# Shaping a nanobody against a Rhodococcus helix-turn-helix protein

The surface this nanobody covers is mostly helical, with adjoining loops and a mix of charged, polar and hydrophobic side chains. It belongs to a helix-turn-helix domain-containing protein from Rhodococcus.

Target sequence: MSADPWPWPADTQLDRARRIAQSYREALLELDAARCMQLDDRARSLGQPWVVPELLTIDHDTVMNATDLAVELHIPAATIRGWAHRGELPKIPMIRGVGYRFGDVLELMAARRRSRIGRRN

Starting nanobody: EVQLVESGGGLVQAGGSLRLFCAASGFNVGLTQMAWLRQAPGKRREWVALIGYNGRINYADSVKDRFTISRDNAKNTVSLQMNSLKPEDTAIYFCARVKYLDPDLWGQGTQVTVSS

The predicted pose of the binder on its target:
Amino acid sequence: MSADPWPWPADTQLDRARRIAQSYREALLELDAARCMQLDDRARSLGQPWVVPELLTIDHDTVMNATDLAVELHIPAATIRGWAHRGELPKIPMIRGVGYRFGDVLELMAARRRSRIGRRN
Amino acid sequence: EVQLVESGGGLVQAGGSLRLFCAASGFNVGLTQMAWLRQAPGKRREWVALIGYNGRINYADSVKDRFTISRDNAKNTVSLQMNSLKPEDTAIYFCARVKYLDPDLWGQGTQVTVSS
Repeated sequence: MSADPWPWPADTQLDRARRIAQSYREALLELDAARCMQLDDRARSLGQPWVVPELLTIDHDTVMNATDLAVELHIPAATIRGWAHRGELPKIPMIRGVGYRFGDVLELMAARRRSRIGRRN
Repeated sequence: EVQLVESGGGLVQAGGSLRLFCAASGFNVGLTQMAWLRQAPGKRREWVALIGYNGRINYADSVKDRFTISRDNAKNTVSLQMNSLKPEDTAIYFCARVKYLDPDLWGQGTQVTVSS
């Protein structure tokens, strides 16, 4: 094994700091998704989008239909529509049909991950 | 449930190429860090390539410029293109999800054998 325990030798000290920060973010997301989103928004506003996954760089106020959300989040569109039908996800009118705020879908997914033995759907 | 399944391994001549695939279910690869690791007979499991959820990629020095990790969010897959293979690349290759700077979920692995 190398003398340096860090597994990615091409990482600069800044790279190491970023990966560690992202690890703390991963833990915070599981413990307090709302606070995590607040910090993500603040970091983004300060020009530091690297704190979030590339998938989550989409503006949380962006409104998308169920099909587009399904592609971005890799979940069935029917699941998203089901959440909306049950009142778990606010509907937002669009020129064509119904959309959903990206941030609302993310928050619901995070809340469902925290369920114990989820019969969630 | 939450699962990773590797495929694409096999026997290949030195200098050849191979592409490994990793299919994830139960979670989104675009929301986590993903990695390939490998384990040769009698050796410790070692990092091969990492793709961070912010798009930052890192390779072990031994595979740099020969291997390419990529992620397909639409298919929920991660792949490893391996070019200019050498006998020392012979190993079981594992796909892993990385959280808290460490793998927390593994696939069963796929064997890659490079003959000289």

All structures and binding outcomes here are computed predictions, not measurements. Residues are numbered sequentially along each chain, without an antibody scheme. Each variant is compared with the working design, the best one so far.

## Y53W + Y100I

Problem: What happens to binding with Y53W + Y100I?

Solution: Predicted binding weakens. The swaps enlarge a CDR2 ring and remove a CDR3 ring. Neither this variant nor the starting nanobody docks reliably, so contacts cannot explain the loss.

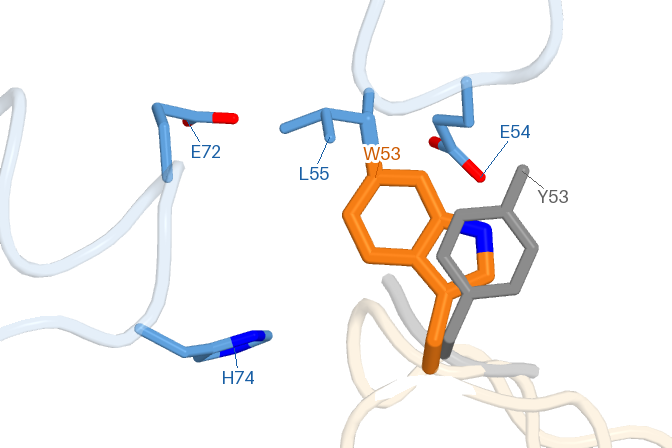
Y53W near target Glu54, Leu55 and Glu72, with the old binder overlaid on the new pose, the old side chain gray, the new one orange and target residues blue. Each close-up shows one of several predicted models, with close polar atoms joined by dashes; only those that persist from model to model count as bonds in the text.

## Y100V

Problem: Does Y100V strengthen the binder's hold?

Solution: No, the modelled hold weakens. A small, branched side chain replaces the CDR3 tyrosine, again without a dependable pose to interpret.

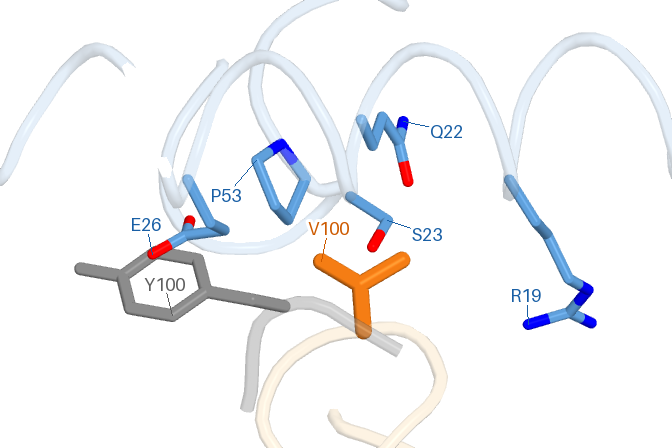
Y100V near target Gln22, Ser23 and Glu26, with the old binder overlaid on the new pose.

## N58L

Problem: Is binding lost with N58L?

Solution: Yes, predicted binding declines. This CDR2 swap trades a polar amide for a hydrocarbon, and the binder's placement stays uncertain. The starting nanobody remains the working design.

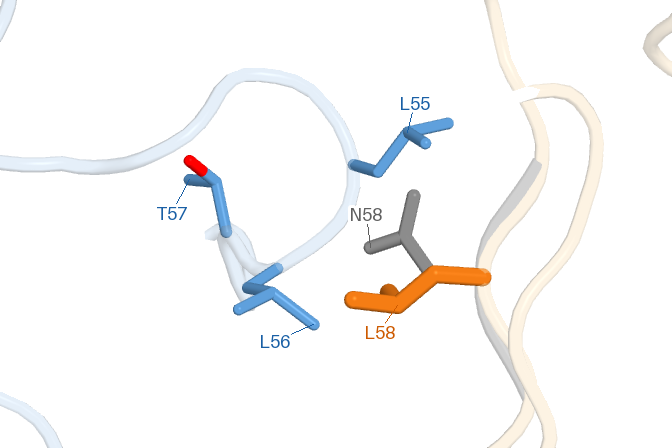
N58L near target Leu55, Leu56 and Thr57, with the old binder overlaid on the new pose.

## L31R + N58T

Problem: Can you tell whether L31R + N58T improves affinity?

Solution: Yes, predicted affinity improves, and a credible pose emerges. In CDR1, Arg31 rests against the oppositely charged target Glu72. In CDR2, Thr58 meets target Trp8 and Arg19, hydrogen bonding to the latter. This comparison cannot divide the credit, and both swaps carry forward.

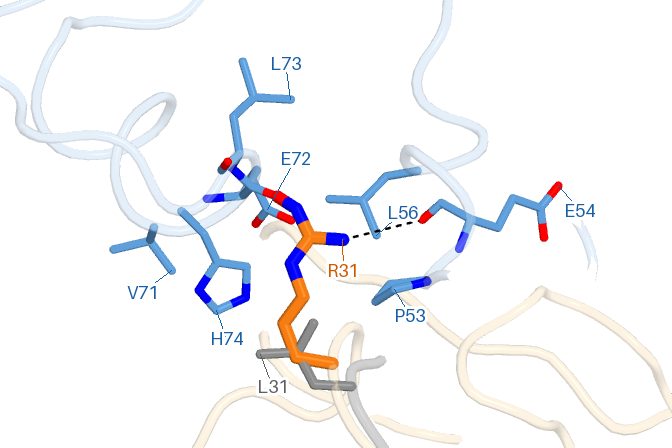
L31R near target Pro53, Leu56 and Glu72.

## T58N

Problem: What happens to binding if we go with T58N?

Solution: Computed binding becomes far weaker. Restoring asparagine removes the threonine that meets target Trp8 and Arg19, and the pose becomes unreliable. Binder Thr58 therefore matters in this background, perhaps because a short hydroxyl side chain fits where a longer amide does not.

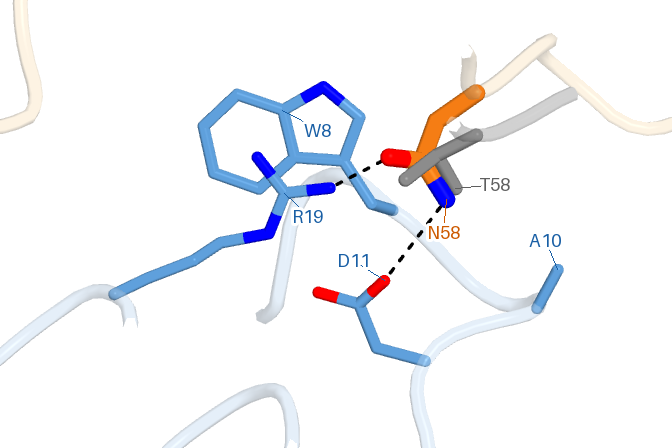
T58N near target Trp8, Asp11 and Arg19.

## Y100H

Problem: Does Y100H tighten the binder's grip?

Solution: No, the predicted grip loosens. Binder Tyr100 lies against target Glu26 and Ala27, hydrogen bonds to Glu30, and bonds to Glu26 through its backbone. The shorter histidine may not span this stretch of helix, though its placement is too uncertain to tell.

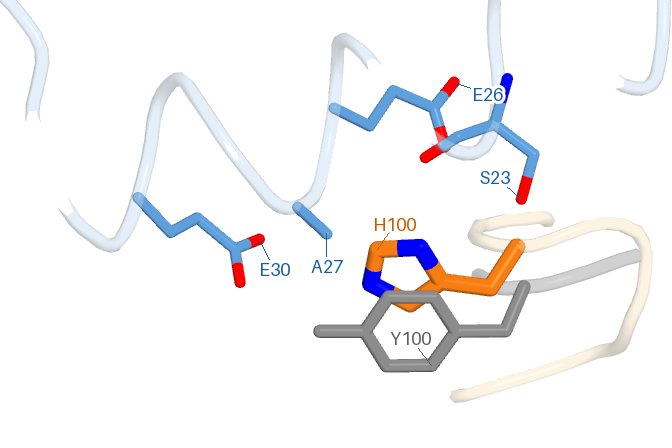
Y100H near target Glu26, Ala27 and Glu30.

## L50F + Y59N

Problem: Is binding lost with L50F + Y59N?

Solution: Yes, modelled binding falls sharply, leaving no trustworthy pose. In the working design's CDR2, Leu50 sits against target Trp8, which binder Tyr59 only grazes. Phenylalanine might crowd that tryptophan, or losing tyrosine might unsettle the binder itself.

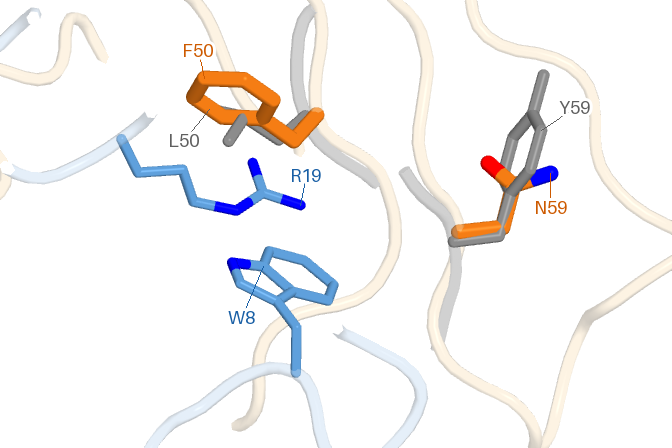
L50F + Y59N near target Trp8 and Arg19, with the variant overlaid on the earlier pose.

## N54D

Problem: Would you expect N54D to improve affinity?

Solution: Yes, computed affinity improves. In CDR2, Asn54 hydrogen bonds to the backbone of target Trp50, whereas Asp54 leans on that residue and bonds to target Gln22. A carboxylate is a good acceptor for a glutamine amide, which may explain the gain.

Nearby, binder Gln33 also gains a bond to target Gln22, and binder Leu50 reaches target Arg19. There are costs: binder Tyr53 leaves target Glu26, while binder Arg56 loses its salt bridge to target Asp11 and its packing against Asp15, and approaches the like-charged Arg18. N54D joins the working design.

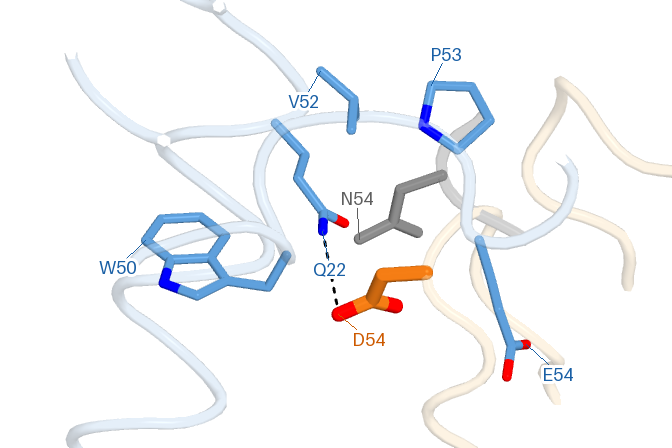
N54D near target Gln22 and Trp50.

## Y53E + L101Y

Problem: How does binding respond to Y53E + L101Y?

Solution: Predicted binding gets much weaker, with no reliable pose. Binder Tyr53 normally nestles against target Gln22, Val51, Val52 and Pro53, while Leu101 in CDR3 touches target Arg19, Ile20 and Ser23. Either the new charge at the first site or the added bulk at the second could disrupt packing.

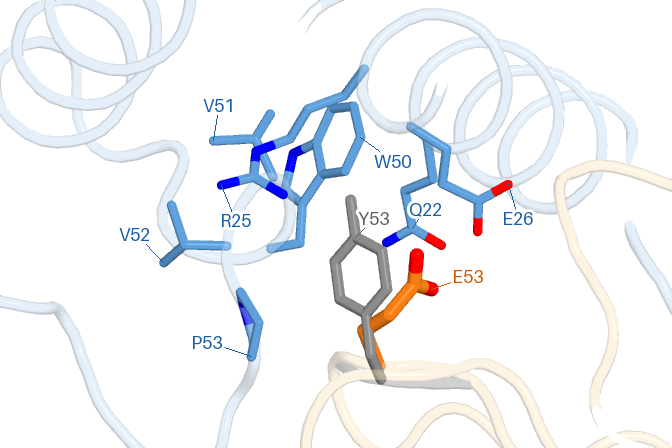
Y53E near target Gln22, Val51 and Pro53, with the variant overlaid on the earlier pose.

## N28T + R31L

Problem: Does N28T + R31L strengthen the hold on the target?

Solution: Yes, it strengthens predicted binding. In CDR1, Asn28 only brushes target Val71, whereas Thr28 hydrogen bonds to target Asp68. Binder Arg31 contacts target Pro53 and Leu56 and forms a salt bridge with Glu72. The restored leucine gives up that bridge but touches all three, plus target Leu55 and Asp68.

Broader packing, the new hydrogen bond or both may outweigh the lost charge pair. Both swaps carry forward.

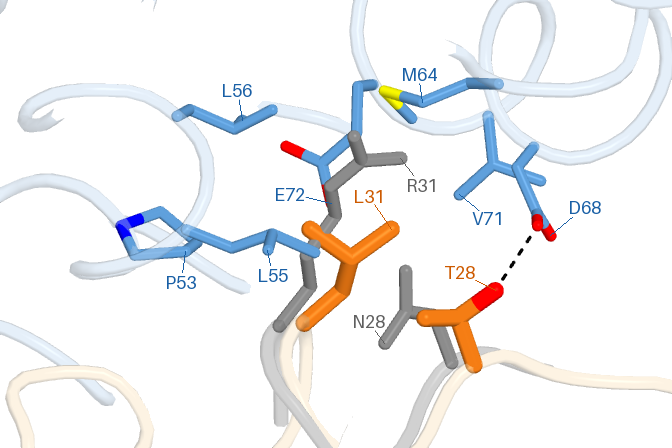
N28T + R31L near target Leu55, Leu56, Asp68 and Glu72.

## Y53S

Problem: Is binding lost with Y53S?

Solution: Yes, computed binding declines steeply. Serine keeps the contact with target Pro53 and the backbone-to-backbone bond with Glu54. It loses tyrosine's packing against target Gln22, Val51 and Val52, along with the hydrogen bond to the Val51 backbone. Binder Gln33 also loses its bonds to target Gln22 and Glu26. The tyrosine ring probably both fills this site and carries its hydroxyl farther than serine can.

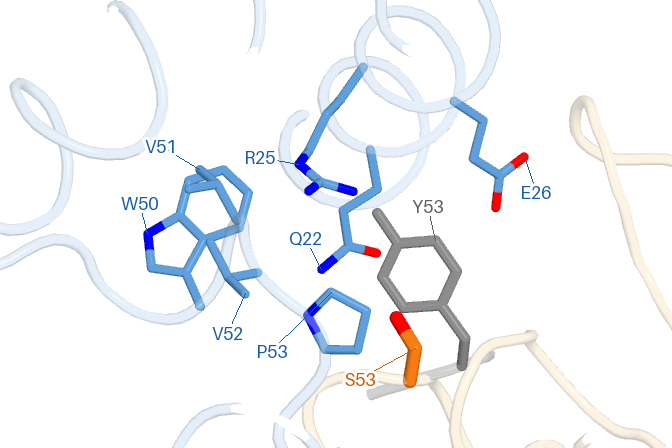
Y53S near target Gln22, Val51, Val52 and Pro53.

## G30V + L50M

Problem: Can you say whether G30V + L50M improves affinity?

Solution: No, predicted affinity drops. In CDR1, Val30 presses against target Leu55, which glycine only skims. Binder Met50 keeps leucine's contact with target Trp8 but not Arg19. Elsewhere, binder Leu31 leaves target Glu72, and the hydrogen bond from binder Thr58, by now directed at target Asp11, returns to Arg19. These mixed changes single out neither swap.

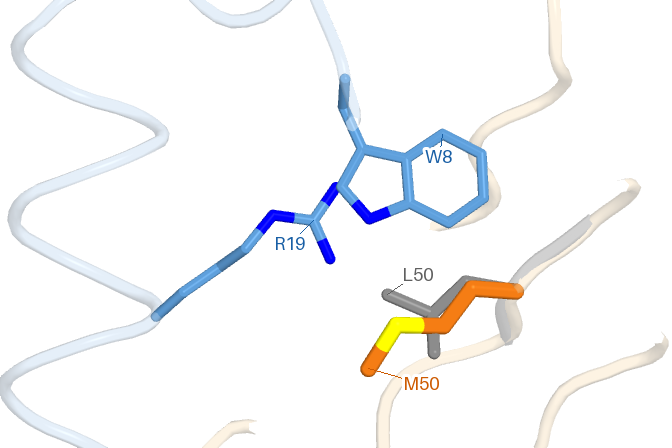
L50M near target Trp8 and Arg19, with the old binder overlaid on the new pose.

## Y53L + Y59V

Problem: What happens to binding with Y53L + Y59V?

Solution: Modelled binding gets far weaker. Binder Leu53 still meets target Gln22 and Pro53 but loses Val51 and Val52, including the bond to the Val51 backbone. Binder Gln33 again loses both hydrogen bonds. Binder Val59, like the tyrosine it replaces, hardly reaches target Trp8. The resemblance to Y53S points toward position 53, although Y59V may contribute.

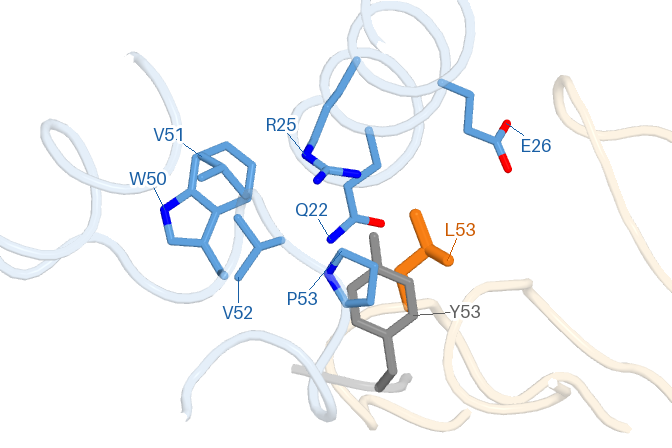
Y53L near target Gln22, Val51, Val52 and Pro53.

## T58S

Problem: Does T58S strengthen the binder's hold?

Solution: No, predicted binding stays roughly where it was. Serine keeps the contact with target Trp8 and the hydrogen bond to Asp11, and gains a bond to Arg19 while losing some packing. The shared hydroxyl seems to matter more than threonine's methyl group. The working design keeps Thr58.

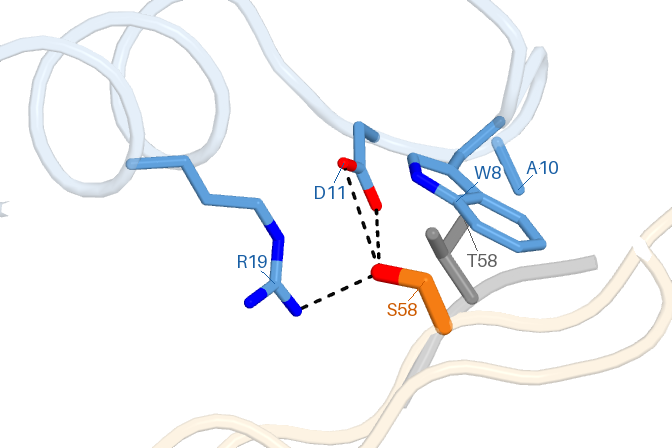
T58S near target Trp8, Asp11 and Arg19.

## Q33D + L101I

Problem: Is binding lost with Q33D + L101I?

Solution: Yes, predicted binding falls heavily, and the pose becomes uncertain. In CDR1, Gln33 bridges target Gln22 and Glu26, whereas aspartate is shorter and could repel that glutamate. Isoleucine also branches differently from binder Leu101, which lies against target Arg19 and Ser23. Either swap could be responsible.

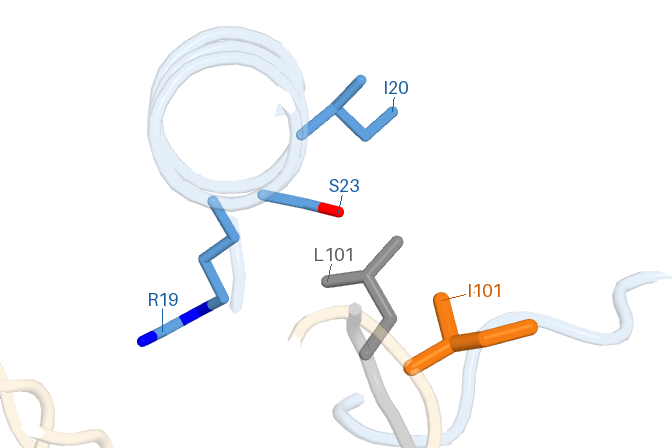
L101I near target Arg19, Ile20 and Ser23, with the variant overlaid on the earlier pose.

## G30L + L101W

Problem: Would you expect G30L + L101W to improve affinity?

Solution: No, computed affinity drops greatly. Both swaps add bulk, one where binder Gly30 skims target Pro53 and Leu55, the other where binder Leu101 meets target Arg19 and Ser23. Crowding is plausible, but there is no dependable pose to confirm it.

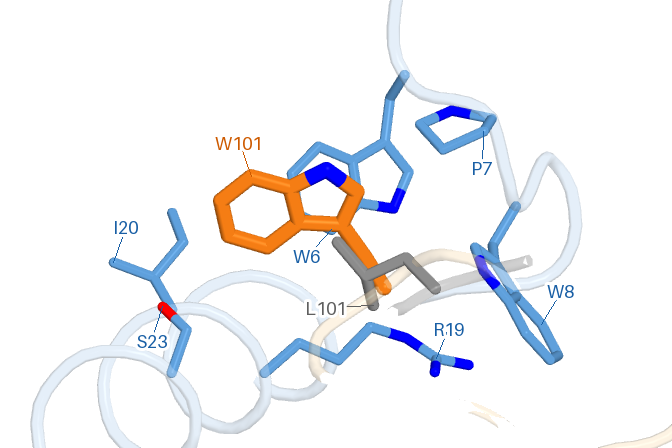
L101W near target Trp6, Arg19 and Ser23.

## What this target wants from a binder

The best design carries N28T + N54D + N58T, with Leu31 restored. It has a confidently modelled interface and is predicted to bind far better than the starting nanobody.

Final sequence: EVQLVESGGGLVQAGGSLRLFCAASGFTVGLTQMAWLRQAPGKRREWVALIGYDGRITYADSVKDRFTISRDNAKNTVSLQMNSLKPEDTAIYFCARVKYLDPDLWGQGTQVTVSS

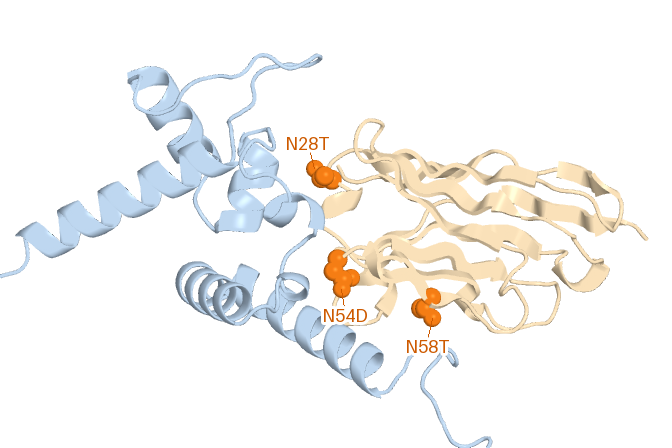
The final complex, with the target pale blue, the binder pale orange and the side chains changed by N28T + N54D + N58T as orange spheres.

In CDR2, the predictions favor tyrosine at 53 to cover target Val51 through Pro53 and bond to the backbone there, aspartate at 54 to meet target Gln22, and a small hydroxyl side chain at 58 beside target Trp8, Asp11 and Arg19. Binder Leu50 and framework Trp47 add packing around target Trp8.

In CDR1, the favored design uses Thr28 to bond to target Asp68, Leu31 to cover the patch around target Leu55 and Leu56, and Gln33 to link target Gln22 and Glu26. In CDR3, aromatic Tyr100 and aliphatic Leu101 lie along a target helix. Binder Arg56, Arg71 and Lys99 form salt bridges with target Asp15, Glu54 and Glu30, respectively, though no swap tests them.

Single swaps argue against serine at binder position 53, asparagine or leucine at 58, and histidine or valine at 100. The predictions also disfavor added bulk at 30, aspartate at 33 and the replacements tried at 50, 59 and 101, but those cautions rest on paired swaps and are less certain.